The target is a DUF4189 domain-containing protein from Pseudomonadota.

Target sequence: MHFFGSQAHAQMACPSGWIPYSATSCGPAPNSQQSPKPRDRGAPLQLGSRWGAIATDGVKGVLGTATGERSEQGAAGKALADCQAKGGTPCKLQISYANGCGAMIVGGRGFSTAYAGTKEEAIQRAMAVCRSDGDTECHVYYTDCSLPRRDP

Starting binder sequence: MRRRIYRELARRFRRAARGGLSLEEAREFIRLAQERFPDLPVTPEQLAKFKNPEEVRFFFEAVARRLLA

Backbone model:
Amino acid sequence: MHFFGSQAHAQMACPSGWIPYSATSCGPAPNSQQSPKPRDRGAPLQLGSRWGAIATDGVKGVLGTATGERSEQGAAGKALADCQAKGGTPCKLQISYANGCGAMIVGGRGFSTAYAGTKEEAIQRAMAVCRSDGDTECHVYYTDCSLPRRDP
Amino acid sequence: MRRRIYRELARRFRRAARGGLSLEEAREFIRLAQERFPDLPVTPEQLAKFKNPEEVRFFFEAVARRLLA
């Protein structure tokens, strides 16, 4: 049973701008989106940032998610807790993102995640990464959005 | 030897994963599989806190991979 990030075949070598999140996965730096680009998208004026996150146990096949959180740490904690409540042991944070949409694509040899302003773009970006390794079995396993909102 | 049975189960889980099952349908699928194969290493209770059908696909594909390993 194997789940890899796009470049996880090079052990813990991560793509430029990424850091290891686990022994077998890479992700964006802790205060940022999932790719080598500006940290979060920033909320429009008059709105507060909202964070989302994706956590998994790839062996047991459980997915934990969070959206609409006011902080990255809150989103990550909720995604991990959600994964654990579904029986994941261990659960690993795969990405966190703000003010946009995340997607997770899983293929035959690994997985990829991406963040963009829309679900469609996030899916396209993650799918492209998955397919760039020659993987022909890439599938969307999750997408959702955390968009800026007015504070209550 | 149960290798042929596990290959058949794995195919069924993979097929079900792609079938767009609701969470209730997925629990029923597991329950029926348990009745036929009491040694099945999954239970319907494992889906109790799942929120949406995408989670079923991820889970069922993982079960299939474990059955083939």

All structures and binding effects described here are computed predictions, not measurements.

The first variant is A33V/E54A/E61H. Binder A33, in helix 2, makes no lasting target contact, while in helix 4, E54 grazes target Y141 and E61 hydrogen-bonds to it. The variant underperforms the starting baseline in silico and has no reliable binding pose. Histidine may be a poor substitute for the carboxylate that meets Y141, though the mutations cannot be separated.

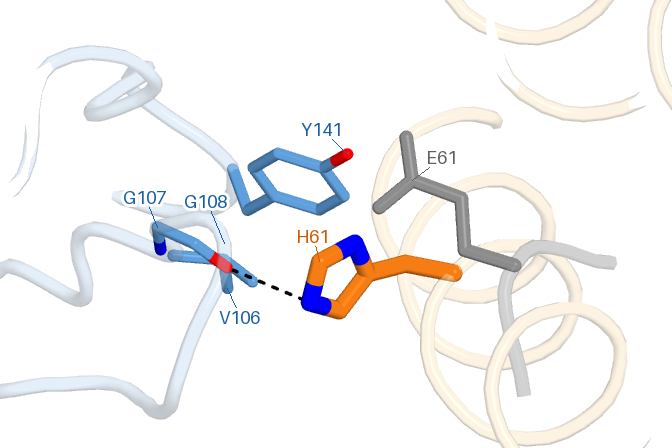
E61H near target V106 and Y141, with the old side chain gray, the new one orange and target residues blue. Each close-up shows one of several predicted models, with close polar atoms joined by dashes; the discussion ignores those that don't recur across predictions.

R57Y/F58L/F59L/E61D changes helix 4. Binder R57 hydrogen-bonds to target H139, F58 lies against a patch including V62, L63, M104, V106 and Y141, F59 forms a backbone hydrogen bond with G61, and E61 bonds to Y141. This combination underperforms badly in silico. Its placement is uncertain, and the smaller L58 plausibly leaves the largely hydrophobic patch underfilled.

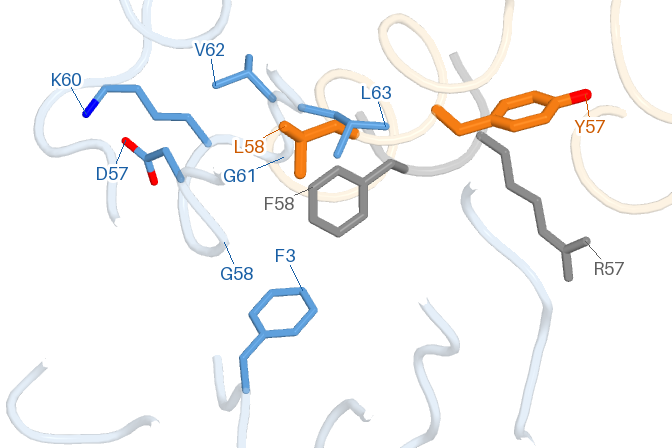
F58L and R57Y, overlaid on the baseline pose, near target G61, V62 and L63.

In K51V/F59M/E61D, binder loop residue K51 starts out salt-bridged to target D82, with F59 against G61 and E61 bonded to Y141. The baseline outperforms this variant in silico. No dependable pose emerges, perhaps because valine cannot form the salt bridge and aspartate has less reach than glutamate.

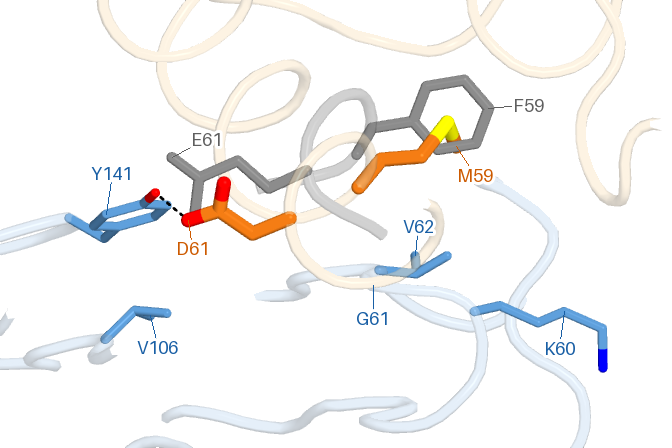
F59M and E61D near target G61, V62 and Y141.

Q46M/F50M/R65N replaces binder F50, a loop residue resting on target K86, along with Q46 and R65, which brush K86 and G58 respectively. In silico it underperforms by a wide margin. The model cannot place it reliably, and flexible methionine may cover the lysine's aliphatic stem less well than a ring does.

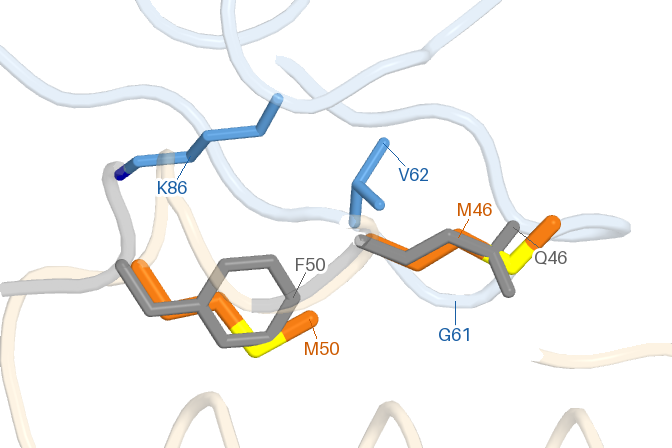
Q46M and F50M, overlaid on the baseline pose, near target V62 and K86.

Y6R/A33V/A48R/E54P lies mostly away from the interface: of these binder residues, only E54 reaches the target, grazing Y141. The variant underperforms in silico and yields no trustworthy pose. The original contacts do little to explain this, although proline could disturb the start of helix 4.

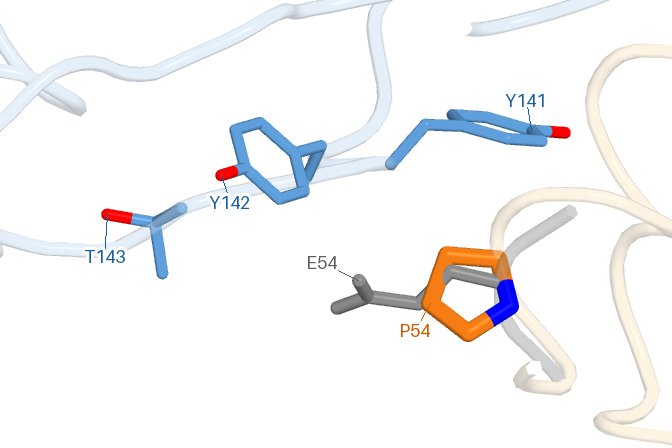
E54P near target Y141, Y142 and T143.

E54R/E55F/A62V returns to binder helix 4, where E54 skims target Y141, E55 forms a salt bridge with K86 and A62 sits against K60. The result underperforms heavily in silico. With no settled pose, the likely costs are the lost charge pair and a branched side chain crowding K60.

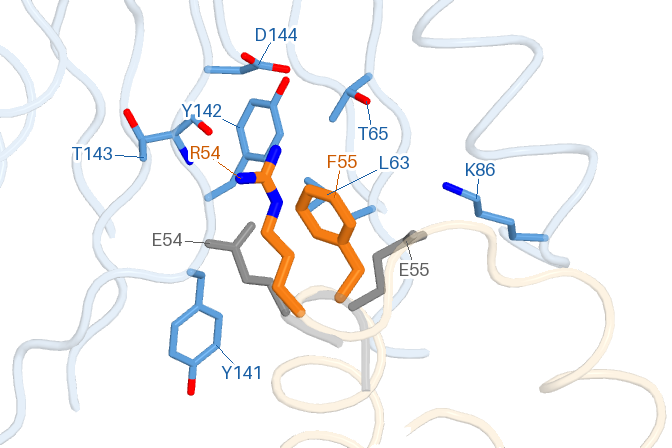
E55F and E54R, overlaid on the baseline pose, near target L63, K86 and Y141.

R14D/K49S/R57F/E61H alters binder R14, which has no regular target contact, K49, which leans on target A85 from helix 3, and R57 and E61, which hydrogen-bond to H139 and Y141 respectively. It greatly underperforms the baseline in silico. The pose is unresolved, but serine offers A85 little surface, and the carboxylate facing Y141 is again missing.

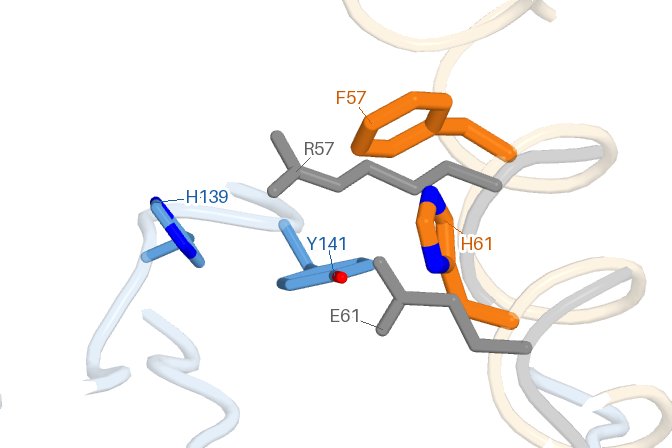
E61H and R57F near target H139 and Y141.

A17V/K49L/E54G changes binder A17, a helix 1 residue without lasting target contact, K49, which rests on target A85, and E54, at the edge of Y141. This variant outperforms the baseline in silico and replaces it, so all three mutations carry forward. L49 contacts both A85 and K86, V17 stays clear of the target, and G54 still only grazes Y141. Elsewhere, binder E55 gains contact with L63 and R57 loses H139. Leucine probably suits the methyl of A85 and the stem of K86 while removing a positive charge near that lysine, though its contribution is not isolated.

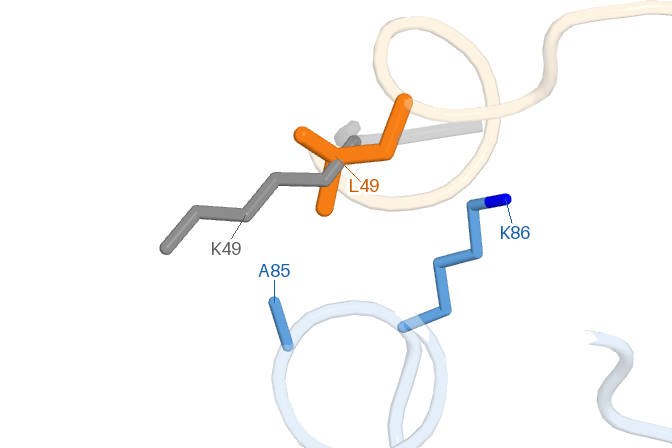
K49L beside target A85 and K86.

R18H/L49I/F59R follows. In this baseline, binder R18 hydrogen-bonds to target H139 from helix 1, L49 covers A85 and K86, and F59 meets G61. The variant underperforms sharply in silico and lacks a credible pose. Histidine may be too short to reach H139, and R59 would put positive charge near target K60.

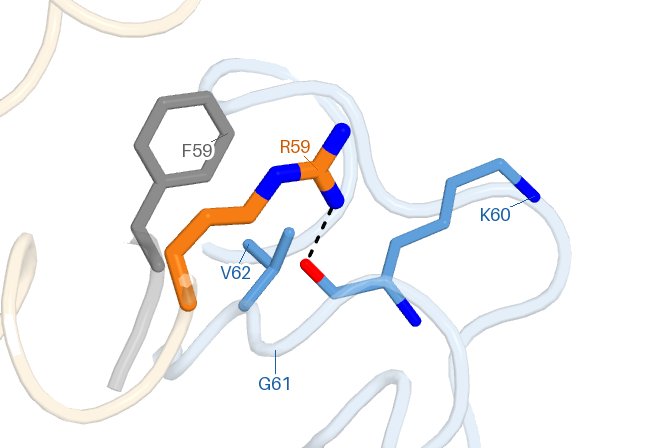
F59R near target K60, G61 and V62.

L49A/G54A/R57L/A62G involves binder L49 on target A85 and K86, G54 beside Y141, R57, now hydrogen-bonded to Y141, and A62 against K60. The baseline far outperforms it in silico. No reliable arrangement is found, and one possible cause is that alanine gives up most of the nonpolar surface at position 49.

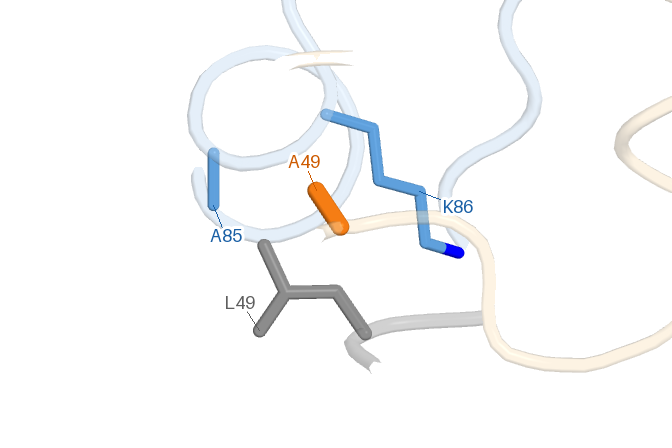
L49A beside target A85 and K86.

N52L/R57E/F58Y/F59L changes binder loop residue N52, which brushes target Y141 and Y142, along with R57 at Y141, F58 in the hydrophobic patch and F59 at G61. It too underperforms substantially in silico. The binding geometry is uncertain, but the added hydroxyl of Y58 may fit poorly among nonpolar side chains.

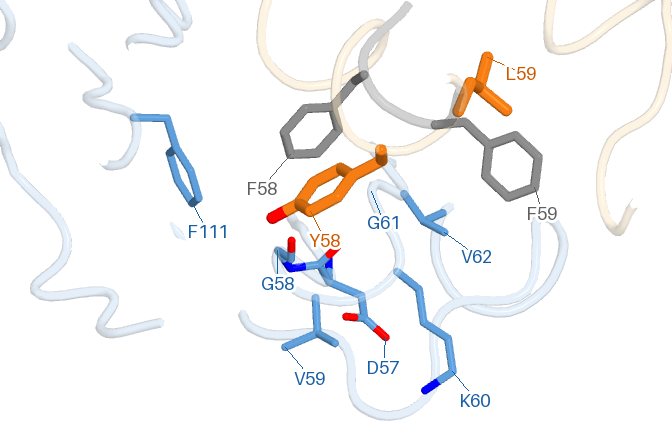
F58Y and F59L, overlaid on the baseline pose, near target G61, V62 and F111.

In R7E/G54Q/R57Y/A62N, binder R7 has no persistent target contact, G54 and R57 border target Y141, and A62 touches K60. These mutations together underperform severely in silico, leaving no convincing pose. Asparagine may be too bulky where helix 4 approaches the K60 loop.

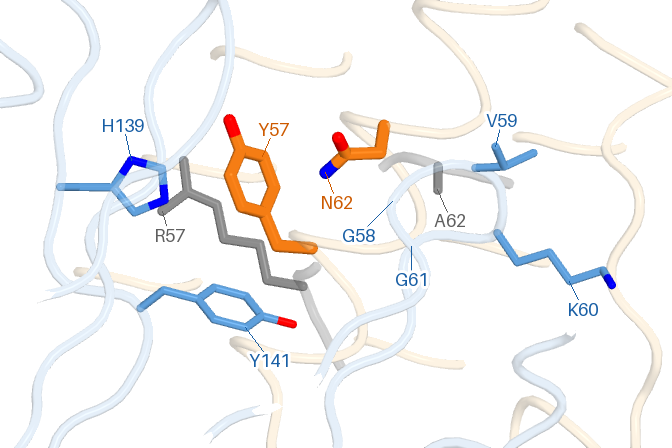
R57Y and A62N near target K60, H139 and Y141.

F50L/E55Y/R66Y alters binder F50, which lies on target K86, E55, which salt-bridges K86 and touches L63, and R66, which skims V59 and K60. In silico, the variant underperforms by a long way and cannot be positioned with confidence. Losing both the ring and the negative charge around K86 is a plausible explanation.

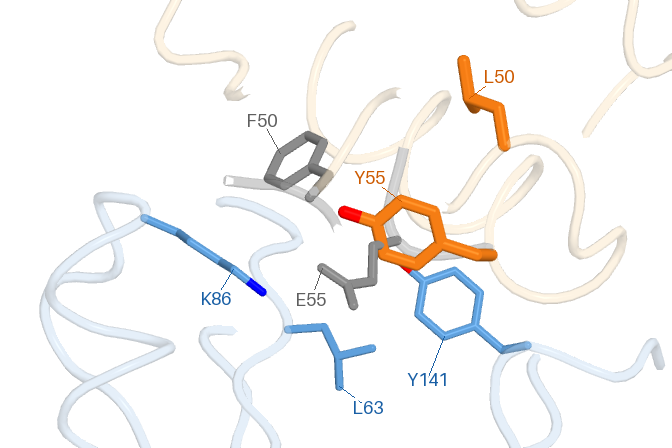
E55Y and F50L near target L63 and K86.

R57L/F59Y/A62G/V63A is confined to binder helix 4. R57 hydrogen-bonds to target Y141, F59 meets G61, A62 rests on K60, and V63 has no consistent contact. The variant strongly outperforms the baseline in silico and takes its place, with all four mutations retained.

L57 lies against Y141 without the hydrogen bond, and Y59 keeps the backbone bond to G61 while its ring contacts V62. G62 lightly touches V59, K60 and G61, and A63 brushes K60. Binder E61 now also lies against Y141, and R65 and R66 hydrogen-bond to the backbone of target G58 and K60 respectively. Smaller residues at 62 and 63 may let the helix settle closer to this loop. However, R57L and A62G also appear in the underperforming L49A/G54A/R57L/A62G, so they do not guarantee a gain, and no single mutation can be credited.

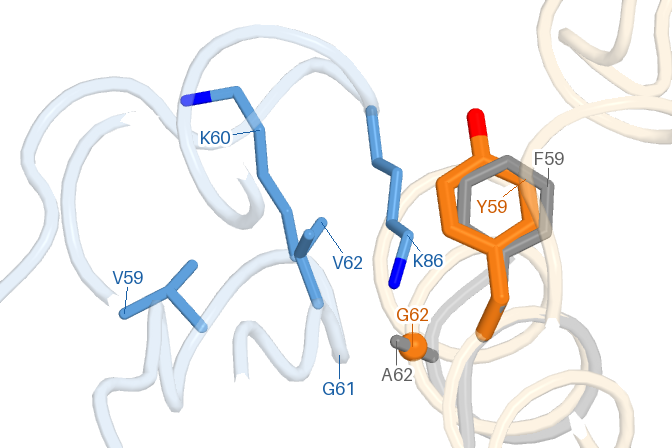
F59Y and A62G near target V59, K60, G61 and V62.

R18H/F58L/Y59L replaces binder R18, bonded to target H139, F58, seated in the hydrophobic patch, and Y59, which meets G61 and V62. It underperforms the new baseline drastically in silico and has no well-defined pose. Leucine can still make a backbone hydrogen bond, so lost aromatic surface or lost reach to H139 seems the likelier cause.

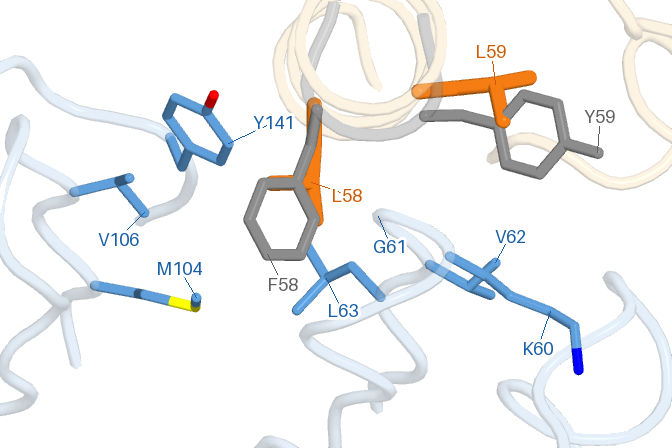
F58L and Y59L near target V62, L63, M104, V106 and Y141.

F13N/L32E/Q34K changes binder residues in helices 1 and 2, none in steady contact with the target. This variant underperforms considerably in silico. N13 grazes target Y141, while E32 and K34 stay off the interface. Binder V17 gains contact with Y141 and F58 with F111, but L49 loses A85 and L57 loses Y141. Polar replacements for F13 and L32 may loosen the binder's own packing and shift its binding face.

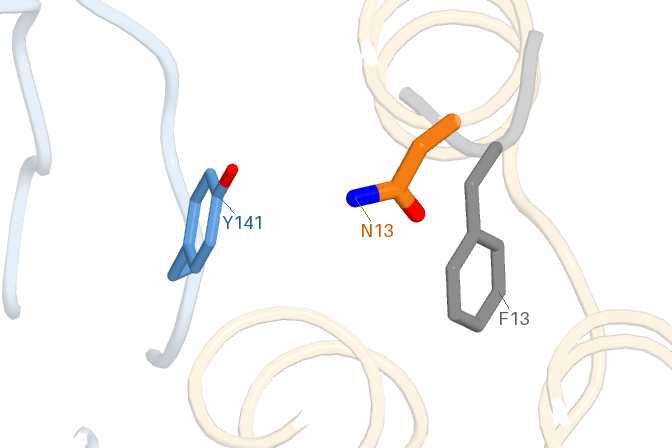
F13N near target Y141.

The best design overall is A17V/K49L/E54G/R57L/F59Y/A62G/V63A, which far outperforms the start in silico and has a confidently predicted interface.

Final binder sequence: MRRRIYRELARRFRRAVRGGLSLEEAREFIRLAQERFPDLPVTPEQLALFKNPGEVLFYFEGAARRLLA

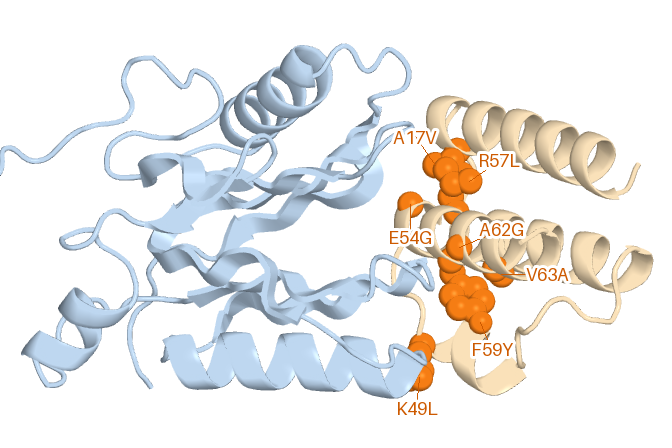
The final complex, with the target pale blue, the binder pale orange and side chains that differ from the start as orange spheres.

The predictions favor a binder that sets F58 into the target patch formed by V62, L63, M104, V106 and Y141, with L57 and the hydrogen-bonding E61 also meeting Y141 and R18 reaching H139. Along the target's G58 to V62 stretch, they favor an aromatic residue at binder position 59, with tyrosine in the best design, small residues at 62 and 63, and arginines at 65 and 66 that bond to the backbone. At the target helix, they favor nonpolar L49 on A85 and K86, aromatic F50 on K86, and complementary charges, with binder K51 facing D82 and E55 facing K86.

Because every variant combines mutations, the cautions are inferences. The predictions argue against leucine or tyrosine at binder position 58, nonaromatic residues at 59, replacing E61, adding bulk at 62, breaking either salt bridge, and making hydrophobic binder residues polar even when they lie away from the target.